Biochemist: How does a binder grip a surface where exposed hydrophobic side chains sit among carboxylates and arginines? It has to cover the greasy parts without stranding charges away from water. That is the problem at this site on the Amphi-Trp domain-containing protein from Halogranum.

The target sequence is: MSKVTTLGELDVFDHVRVLLTDDTEIEGRATAIDYVPDERLRLELRPRHSGVRYELSAEHGGSRWSPVRVRRCDTEADAVEWESLGNVGGVSVRPDTSASV

The starting nanobody is: QVQLVESGGGSVQAGGSLRLSCAASGNISRYARMGWFRQGPGKEREGVASIKIDDGRTYYTDSVKGRFTISQDNAKNTIYLQMNSLKPEDTAMYFCAGRLPREERTGSGGGGYYWGRGTQVTVSS

Predicted structure:
């Protein structure tokens, strides 16, 4: 499950590109990472110039990880309404540069 | 062995304020990042705010931006969450978490996280 481990080991603000299984591409900085090996993965991706955010999540069902599911919501809406986009097919990471300013 | 202890939770009317504290038993500079998660009734745990310990860079989830402020006091080995303009939707168990630097996570057992036991925040309308 290299996708799950790759996502779970992100640092906050690492930049991530995600290719969904339908070849849709999303990107954003990783935030709110909640990863427990062999149990759960949940994180957000926040695009810099988009009015949306993405949630990526997976569960370990005792023998293997579920697919990493992707949901989207509008960051400017008063109510959170999640729209399912499908599953992660591929992940590429660019670590955040740690400039102190 | 590092432990995290939250305090400052309680009940408050909508529009009120609370300040949560999370005291670490050891030096908080060992963490790459510390922060707050919350879990409301029947909901998944979600991230609320975090702070990068070495440079003070912060993150806030959208629903709390402008209302909540995370801060750190390294001399007291403590982080804080100032919660203003509280809403009933903020009702949750609030957990402090600290995450080790990436290179120290191997063998930690929990993805490099240490978690507090949580403190309840209840906001009534």
């Amino acid at each position: 499950m290299s996708k799950v481990t790759t996502l779970g080991e992100l640092d906050v603000f690492d930049h991530v590109r995600v290719l969904l299984t339908d070849d849709t591409e999303i990107e954003g900085r990783a935030t709110a990472i909640d990863y427990v090996p062999d149990e759960r993965l949940r994180l957000e991706l926040r695009p810099r110039h988009s009015g949306v955010r993405y949630e990526l999540s997976a569960e370990h069902g005792g023998s293997r990880w579920s697919p990493v599911r992707v949901r989207r919501c509008d960051t400017e809406a008063d109510a959170v309404e999640w729209e399912s986009l499908g599953n992660v097919g591929g992940v590429s990471v660019r670590p955040d540069t740690s400039a102190s300013v | 062995q590092v432990q995290l202890v939250e305090s400052g939770g309680g009940s408050v009317q909508a529009g009120g304020s609370l300040r949560l504290s999370c005291a670490a038993s050891g030096n908080i500079s060992r963490y790459a990042r510390m922060g707050w998660f919350r879990q409301g009734p029947g909901k998944e745990r979600e991230g609320v705010a975090s702070i990068k310990i070495d440079d003070g860079r912060t993150y806030y989830t959208d629903s709390v931006k402008g209302r909540f402020t995370i801060s750190q006091d390294n001399a007291k080995n403590t982080i804080y969450l100032q919660m203003n303009s509280l809403k009933p939707e903020d009702t949750a168990m609030y957990f402090c978490a600290g995450r080790l630097p990436r290179e120290e996570r191997t063998g930690s057992g929990g993805g490099g996280y240490y978690w507090g036991r949580g403190t309840q925040v209840t906001v009534s309308s």

Structural biologist: The structures and binding effects here are all computed, and would need experiments to confirm them. Numbering is sequential along each chain, without an antibody scheme. Each mutant is built on the current lead and compared with it.

Biochemist: Take the binder's variable loops, the CDRs. What happens with Y59F in CDR2 and G111F in CDR3?

Structural biologist: Computed binding goes down sharply. Y59 rests against target F13, T31 and A32 and hydrogen-bonds to target E44, while G111 grazes target Y35 and P37. The mutations remove a hydroxyl at one site and add bulk at the other, but no reliable pose emerges to show which matters.

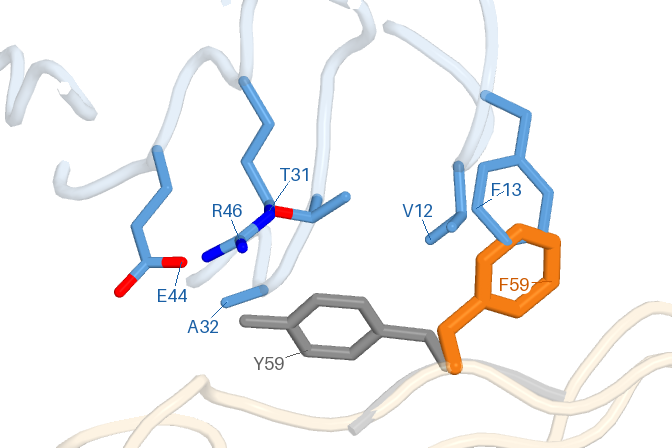
Y59F is overlaid on the starting pose near target F13, T31 and E44, with the old side chain gray, the new one orange and target residues blue. Here and below, any dashes link polar atoms that lie close in one sampled model; the text counts only contacts that most of the models share.

Biochemist: And D55G in CDR2 with G110S in CDR3?

Structural biologist: The modelled interface deteriorates badly, leaving the binder's position uncertain. D55 only brushes target A99, as G110 does target Y35 and P37, so contacts explain little. Adding and removing glycines might alter loop shape.

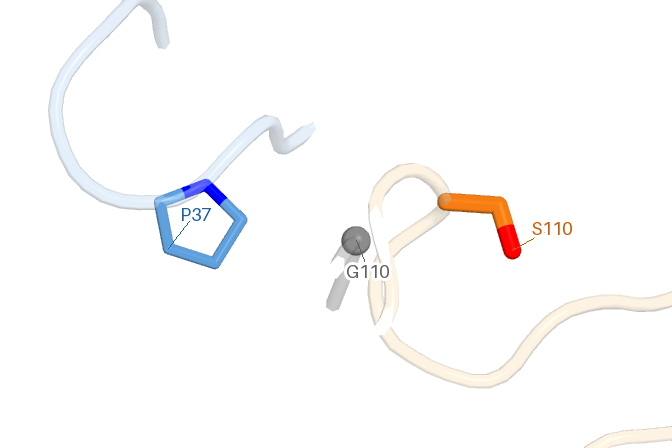
G110S is shown beside target P37.

Biochemist: What about R102N and R105N, both in CDR3?

Structural biologist: That mutant underperforms severely in silico. Both arginines hydrogen-bond to the backbone of target E9, and R105 forms salt bridges with target E9 and D11. Asparagine is shorter and neutral, which plausibly explains why no convincing complex appears.

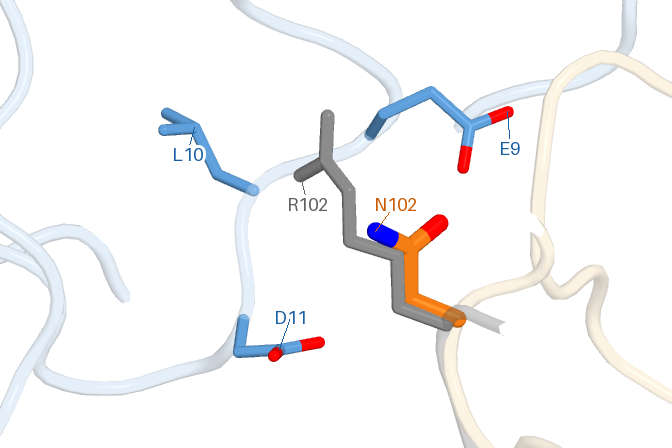
R102N is overlaid on the starting pose near target E9, L10 and D11.

Biochemist: Suppose R57K and Y59S in CDR2 come with R105Y.

Structural biologist: Computed binding drops steeply, with no dependable pose. R57 normally lies against target F13 and pairs with target D96, despite the target's positive R29 nearby. Lysine keeps that charge, but serine gives up a packing ring, and tyrosine cannot reproduce R105's salt bridges. Any of these could contribute.

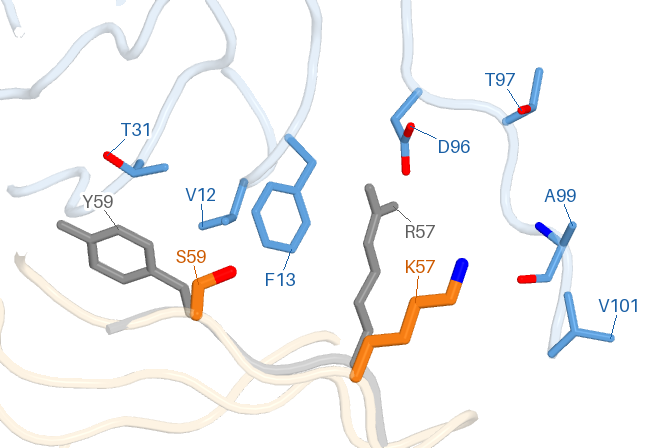
Y59S and R57K are superimposed on the starting pose near target F13, T31 and D96.

Biochemist: How do R99M and G110D fare in CDR3?

Structural biologist: They underperform by a wide margin in silico, and the docking is uncertain. R99 hydrogen-bonds to the target backbone at G8 and L10, which methionine's side chain cannot do. Aspartate also puts charge where glycine skims target Y35 and P37.

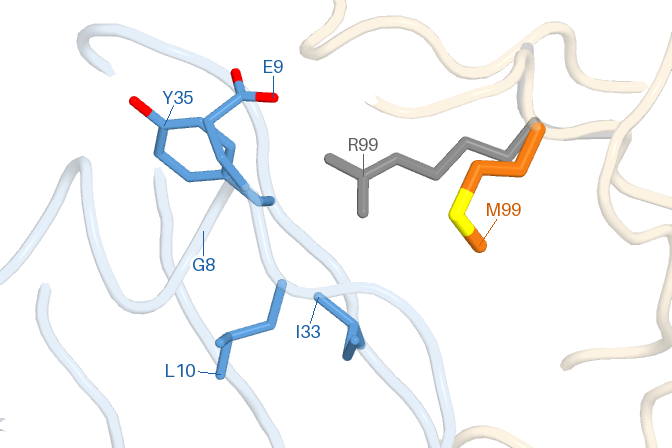
R99M is overlaid on the starting pose beside target G8, E9 and L10.

Biochemist: And G111R with Y113N, in the same loop?

Structural biologist: Computed binding goes down, so the starting design remains the current lead. Y113 hydrogen-bonds to the backbone of target I33. Asparagine may fall short of it, or arginine may crowd target Y35 and P37; the mutant's placement is too uncertain to tell.

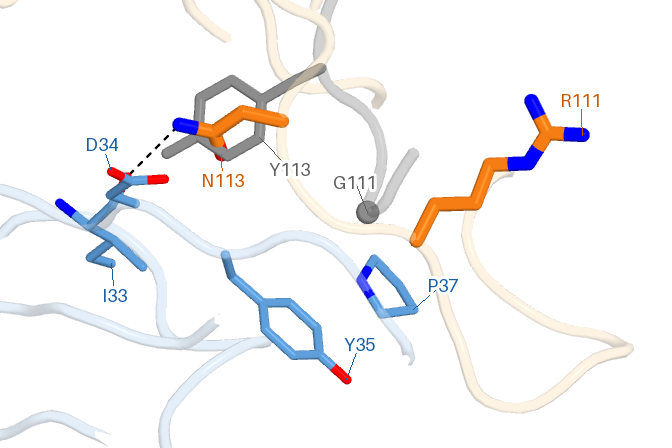
Y113N and G111R appear with target I33, D34, Y35 and P37.

Biochemist: What comes of R33H in CDR1, Y59W in CDR2 and L100Y in CDR3?

Structural biologist: The modelled interface improves, and this becomes the current lead. H33 keeps the arginine's contact with target V12. W59 still covers target F13, T31 and A32, though without the hydrogen bond to target E44. Neither residue at binder position 100 makes steady contact, and the binder's own E44 loses its salt bridge with target R40. A broader ring may suit the hydrophobic patch, but the three effects cannot be separated.

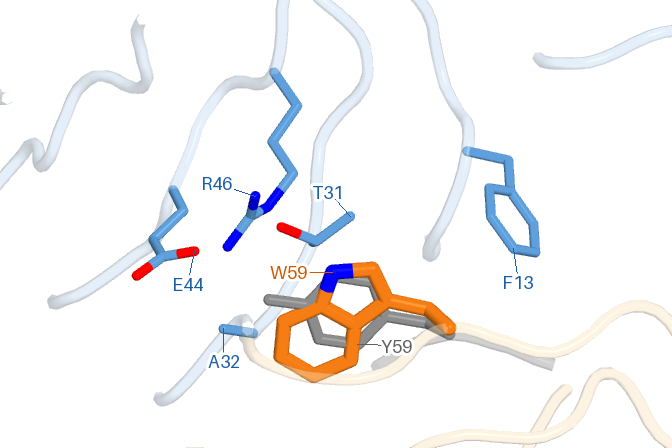
Y59W is shown among target F13, T31, A32, E44 and R46.

Biochemist: From there, what about D55E with R99D and G109L in CDR3?

Structural biologist: Computed binding falls heavily, and no trustworthy pose remains. Neither D55 nor G109 touches the target consistently. R99D is the natural suspect, since it replaces a hydrogen-bond donor to target G8 and L10 with a negative charge beside an acidic loop.

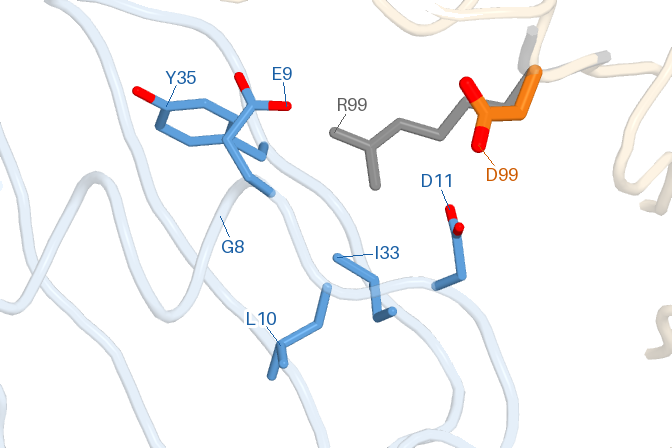
R99D is overlaid on the lead's pose near target G8, E9, L10 and D11.

Biochemist: And R99Y with G109F?

Structural biologist: This pair strongly underperforms in silico, without a settled binding mode. Tyrosine can donate a hydrogen bond, but may not span target G8 and L10 as arginine does. Phenylalanine replaces a glycine with no steady contact, so its part is unclear.

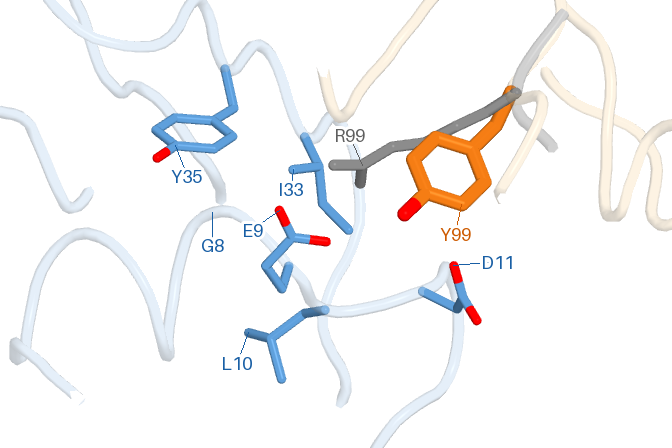
R99Y is superimposed on the lead's pose near target G8, L10 and Y35.

Biochemist: What do T58I in CDR2 and Y113V do?

Structural biologist: Computed binding goes up, and both mutations join the current lead. Position 58 just grazes target F13 either way. Y113's bond to target I33 gives way to a backbone-to-backbone hydrogen bond between V113 and target Y35. Valine favors extended backbones, which might help it lie along that strand. Binder H33, F37 and E44 also gain contacts with target D11, A32 and R71 respectively, while binder R45 loses its salt bridge to target D34.

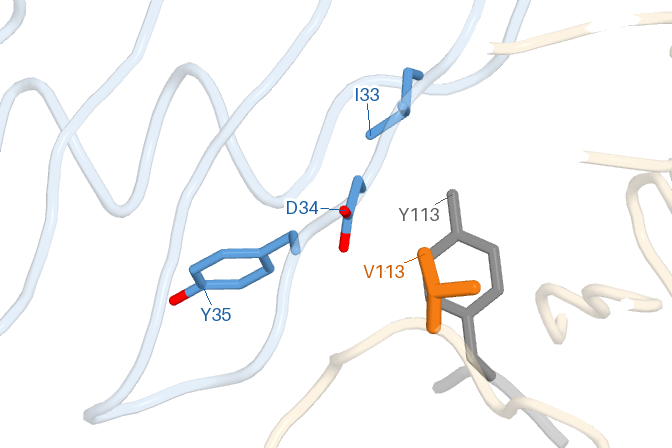
Y113V appears alongside target I33, D34 and Y35.

Biochemist: How about R57Y, W59I and R99D together?

Structural biologist: The modelled interface deteriorates drastically, with no credible pose. The mutations remove the charge that pairs with target D96, the ring against target F13, T31, A32 and R46, and the donor to target G8 and L10. Each loss could matter.

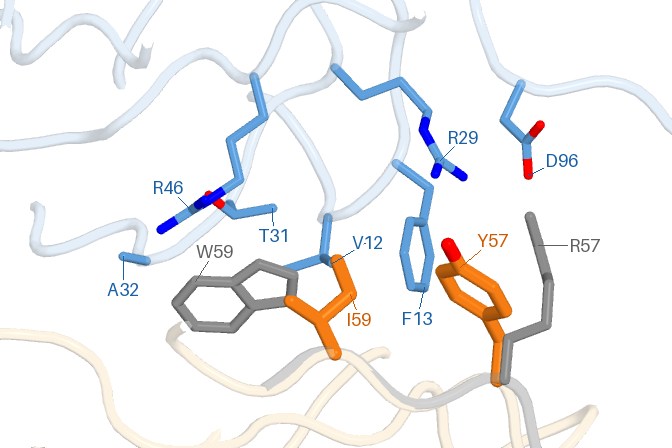
W59I and R57Y are overlaid on the lead's pose near target F13, T31, A32 and D96.

Biochemist: And I58L, R102H and R105H?

Structural biologist: Computed binding goes far down. In the current lead, both arginines bond to the backbone of target E9 and pair with target D11, and R102 also reaches target D14. H102 has no steady contact and H105 merely leans on E9, probably because histidine is shorter and mostly neutral. L58 still brushes target F13, but V113's backbone bond is among the contacts lost elsewhere.

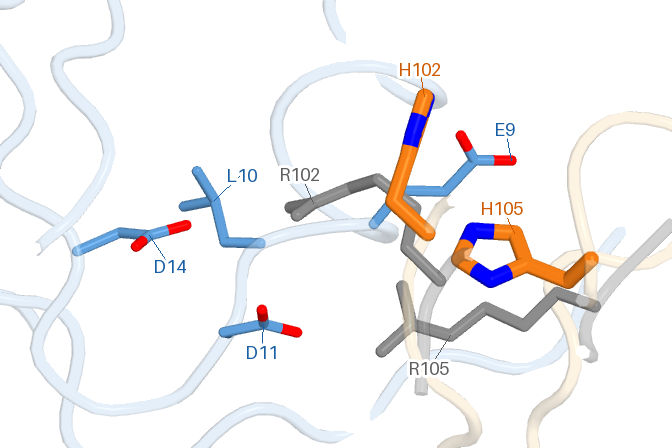
R102H and R105H are shown with target E9, D11 and D14.

Biochemist: What about Y31F in CDR1 with R102K and G109L?

Structural biologist: Computed binding is essentially unchanged, so the current lead stays. K102 keeps the salt bridge with target D14 but loses arginine's links to target E9 and D11. Binder positions 31 and 109 make no steady contact before or after. Positive charge may be enough at 102, with R105 still present.

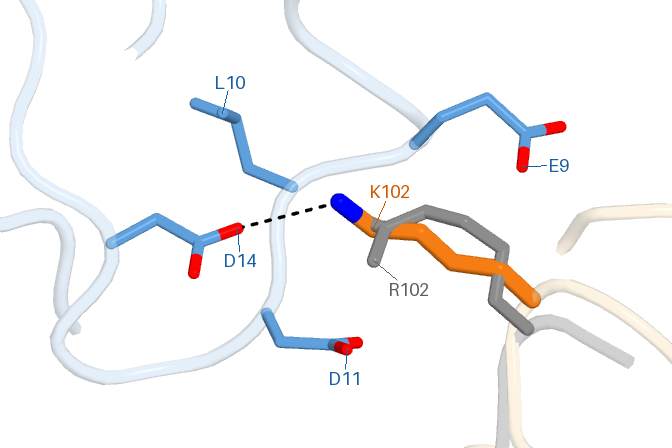
R102K appears beside target E9, D11 and D14.

Biochemist: Then K52R in CDR2, with R105Y and G111S?

Structural biologist: In silico, this mutant underperforms badly and cannot be placed reliably. K52 lies against target F13, and G111 skims target Y35 and P37, so larger residues might fit poorly. Losing R105's charge beside target D11 is another likely cost.

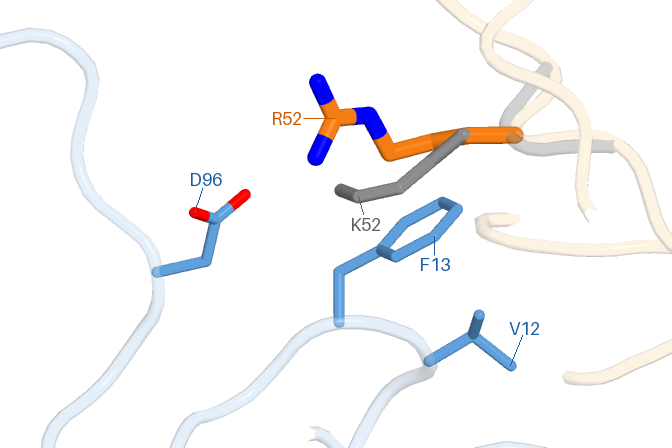
K52R is overlaid on the lead's pose near target V12, F13 and D96.

Biochemist: What happens with S50G in CDR2 and G109L?

Structural biologist: The mutant outperforms the current lead in silico and replaces it. Neither position contacts the target steadily before or after, so the effect may be indirect. Binder Y60 gains a backbone hydrogen bond to target R46, yet R46 loses its salt bridge with binder D62 and has the binder's positive K65 nearby. Binder E44 and R99 lose their links to target R71 and G8 respectively. These shifts do not clearly explain the gain.

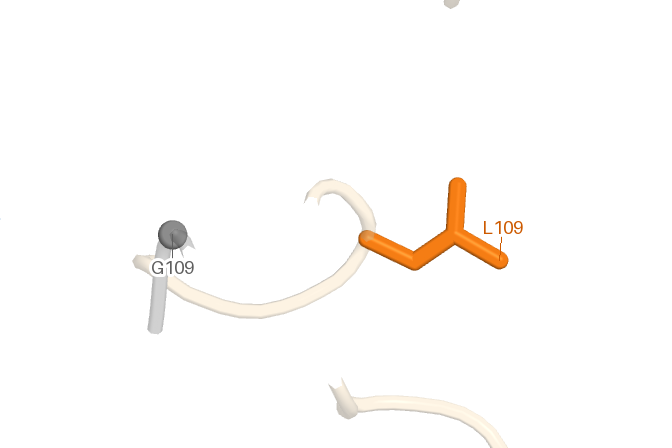
G109L is shown with the old binder laid onto the new pose and no target residue close enough to draw.

Biochemist: And D54E in CDR2 with V113E?

Structural biologist: The modelled interface deteriorates. Binder position 54 has no steady contact either way. E113 lacks valine's backbone bond to target Y35 and sits near target D34, suggesting repulsion between carboxylates. R99 regains its bonds to target G8 and L10, apparently without compensating.

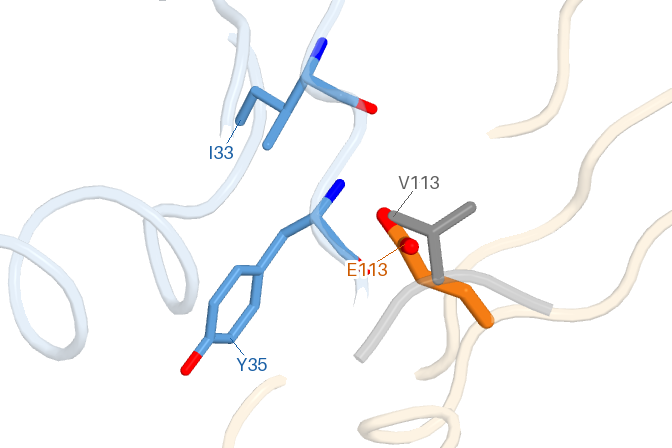
V113E is shown beside target I33 and Y35.

Biochemist: How does W59A with R102N compare?

Structural biologist: Computed binding plunges, and the pose is unresolved. Alanine can hardly cover target F13, T31 and A32 as tryptophan does, and asparagine cannot form R102's salt bridges with target D11 and D14. Two anchors probably weaken at once.

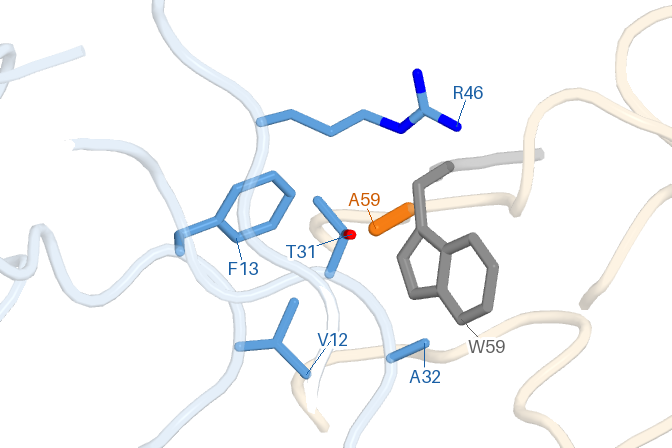
W59A appears with target F13, T31 and A32.

Biochemist: What about W59E, R99L and G111L?

Structural biologist: They underperform greatly in silico, giving no reliable complex. Here R99 only brushes target G8, E9, D11 and Y35, and G111 grazes target P37. Swapping tryptophan for a carboxylate beside target F13 looks costly, though the leucines could also disturb CDR3.

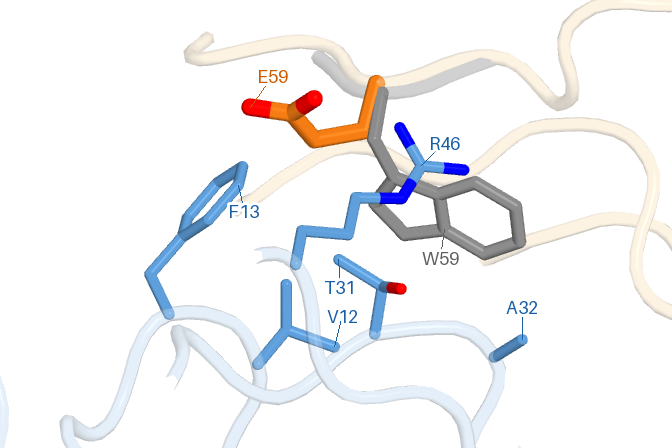
W59E is overlaid on the lead's pose near target F13, T31 and A32.

Biochemist: Which design comes out best overall?

Structural biologist: The one carrying R33H, S50G, T58I, Y59W, L100Y, G109L and Y113V. It far outperforms the start in silico, and its interface is predicted with confidence.

Its sequence is: QVQLVESGGGSVQAGGSLRLSCAASGNISRYAHMGWFRQGPGKEREGVAGIKIDDGRIWYTDSVKGRFTISQDNAKNTIYLQMNSLKPEDTAMYFCAGRYPREERTGSLGGGVYWGRGTQVTVSS

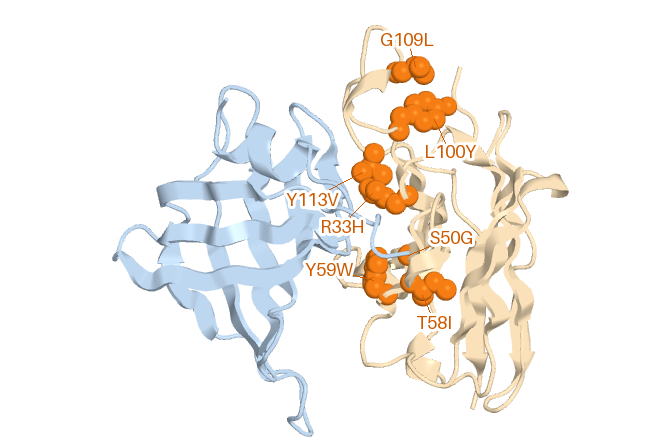
The whole final complex shows the target in pale blue and the binder in pale orange, with side chains that differ from the start as orange spheres.

Biochemist: So what does this target want from a binder?

Structural biologist: The predictions favor three main attachments. Binder position 59 suits a large aromatic over target F13, T31 and A32, supported by K52 and R57, which both touch F13 and pair with target D96. Positions 102 and 105 suit long, positive side chains facing target E9, D11 and D14, with lysine apparently tolerated at 102. Position 113 suits an uncharged residue such as valine, its backbone bonded to target Y35. Around these, binder H33 covers target D11 and V12, while framework F37 and W115 lie along target A32 to D34.

The predictions disfavor small or acidic residues at binder position 59, losing charge at 102 or 105, and an acid at 113. Every mutant replacing R99, G110 or G111 also underperforms in silico, although these residues make little contact in the final design. Because the mutations always come in groups, each of these preferences remains an inference.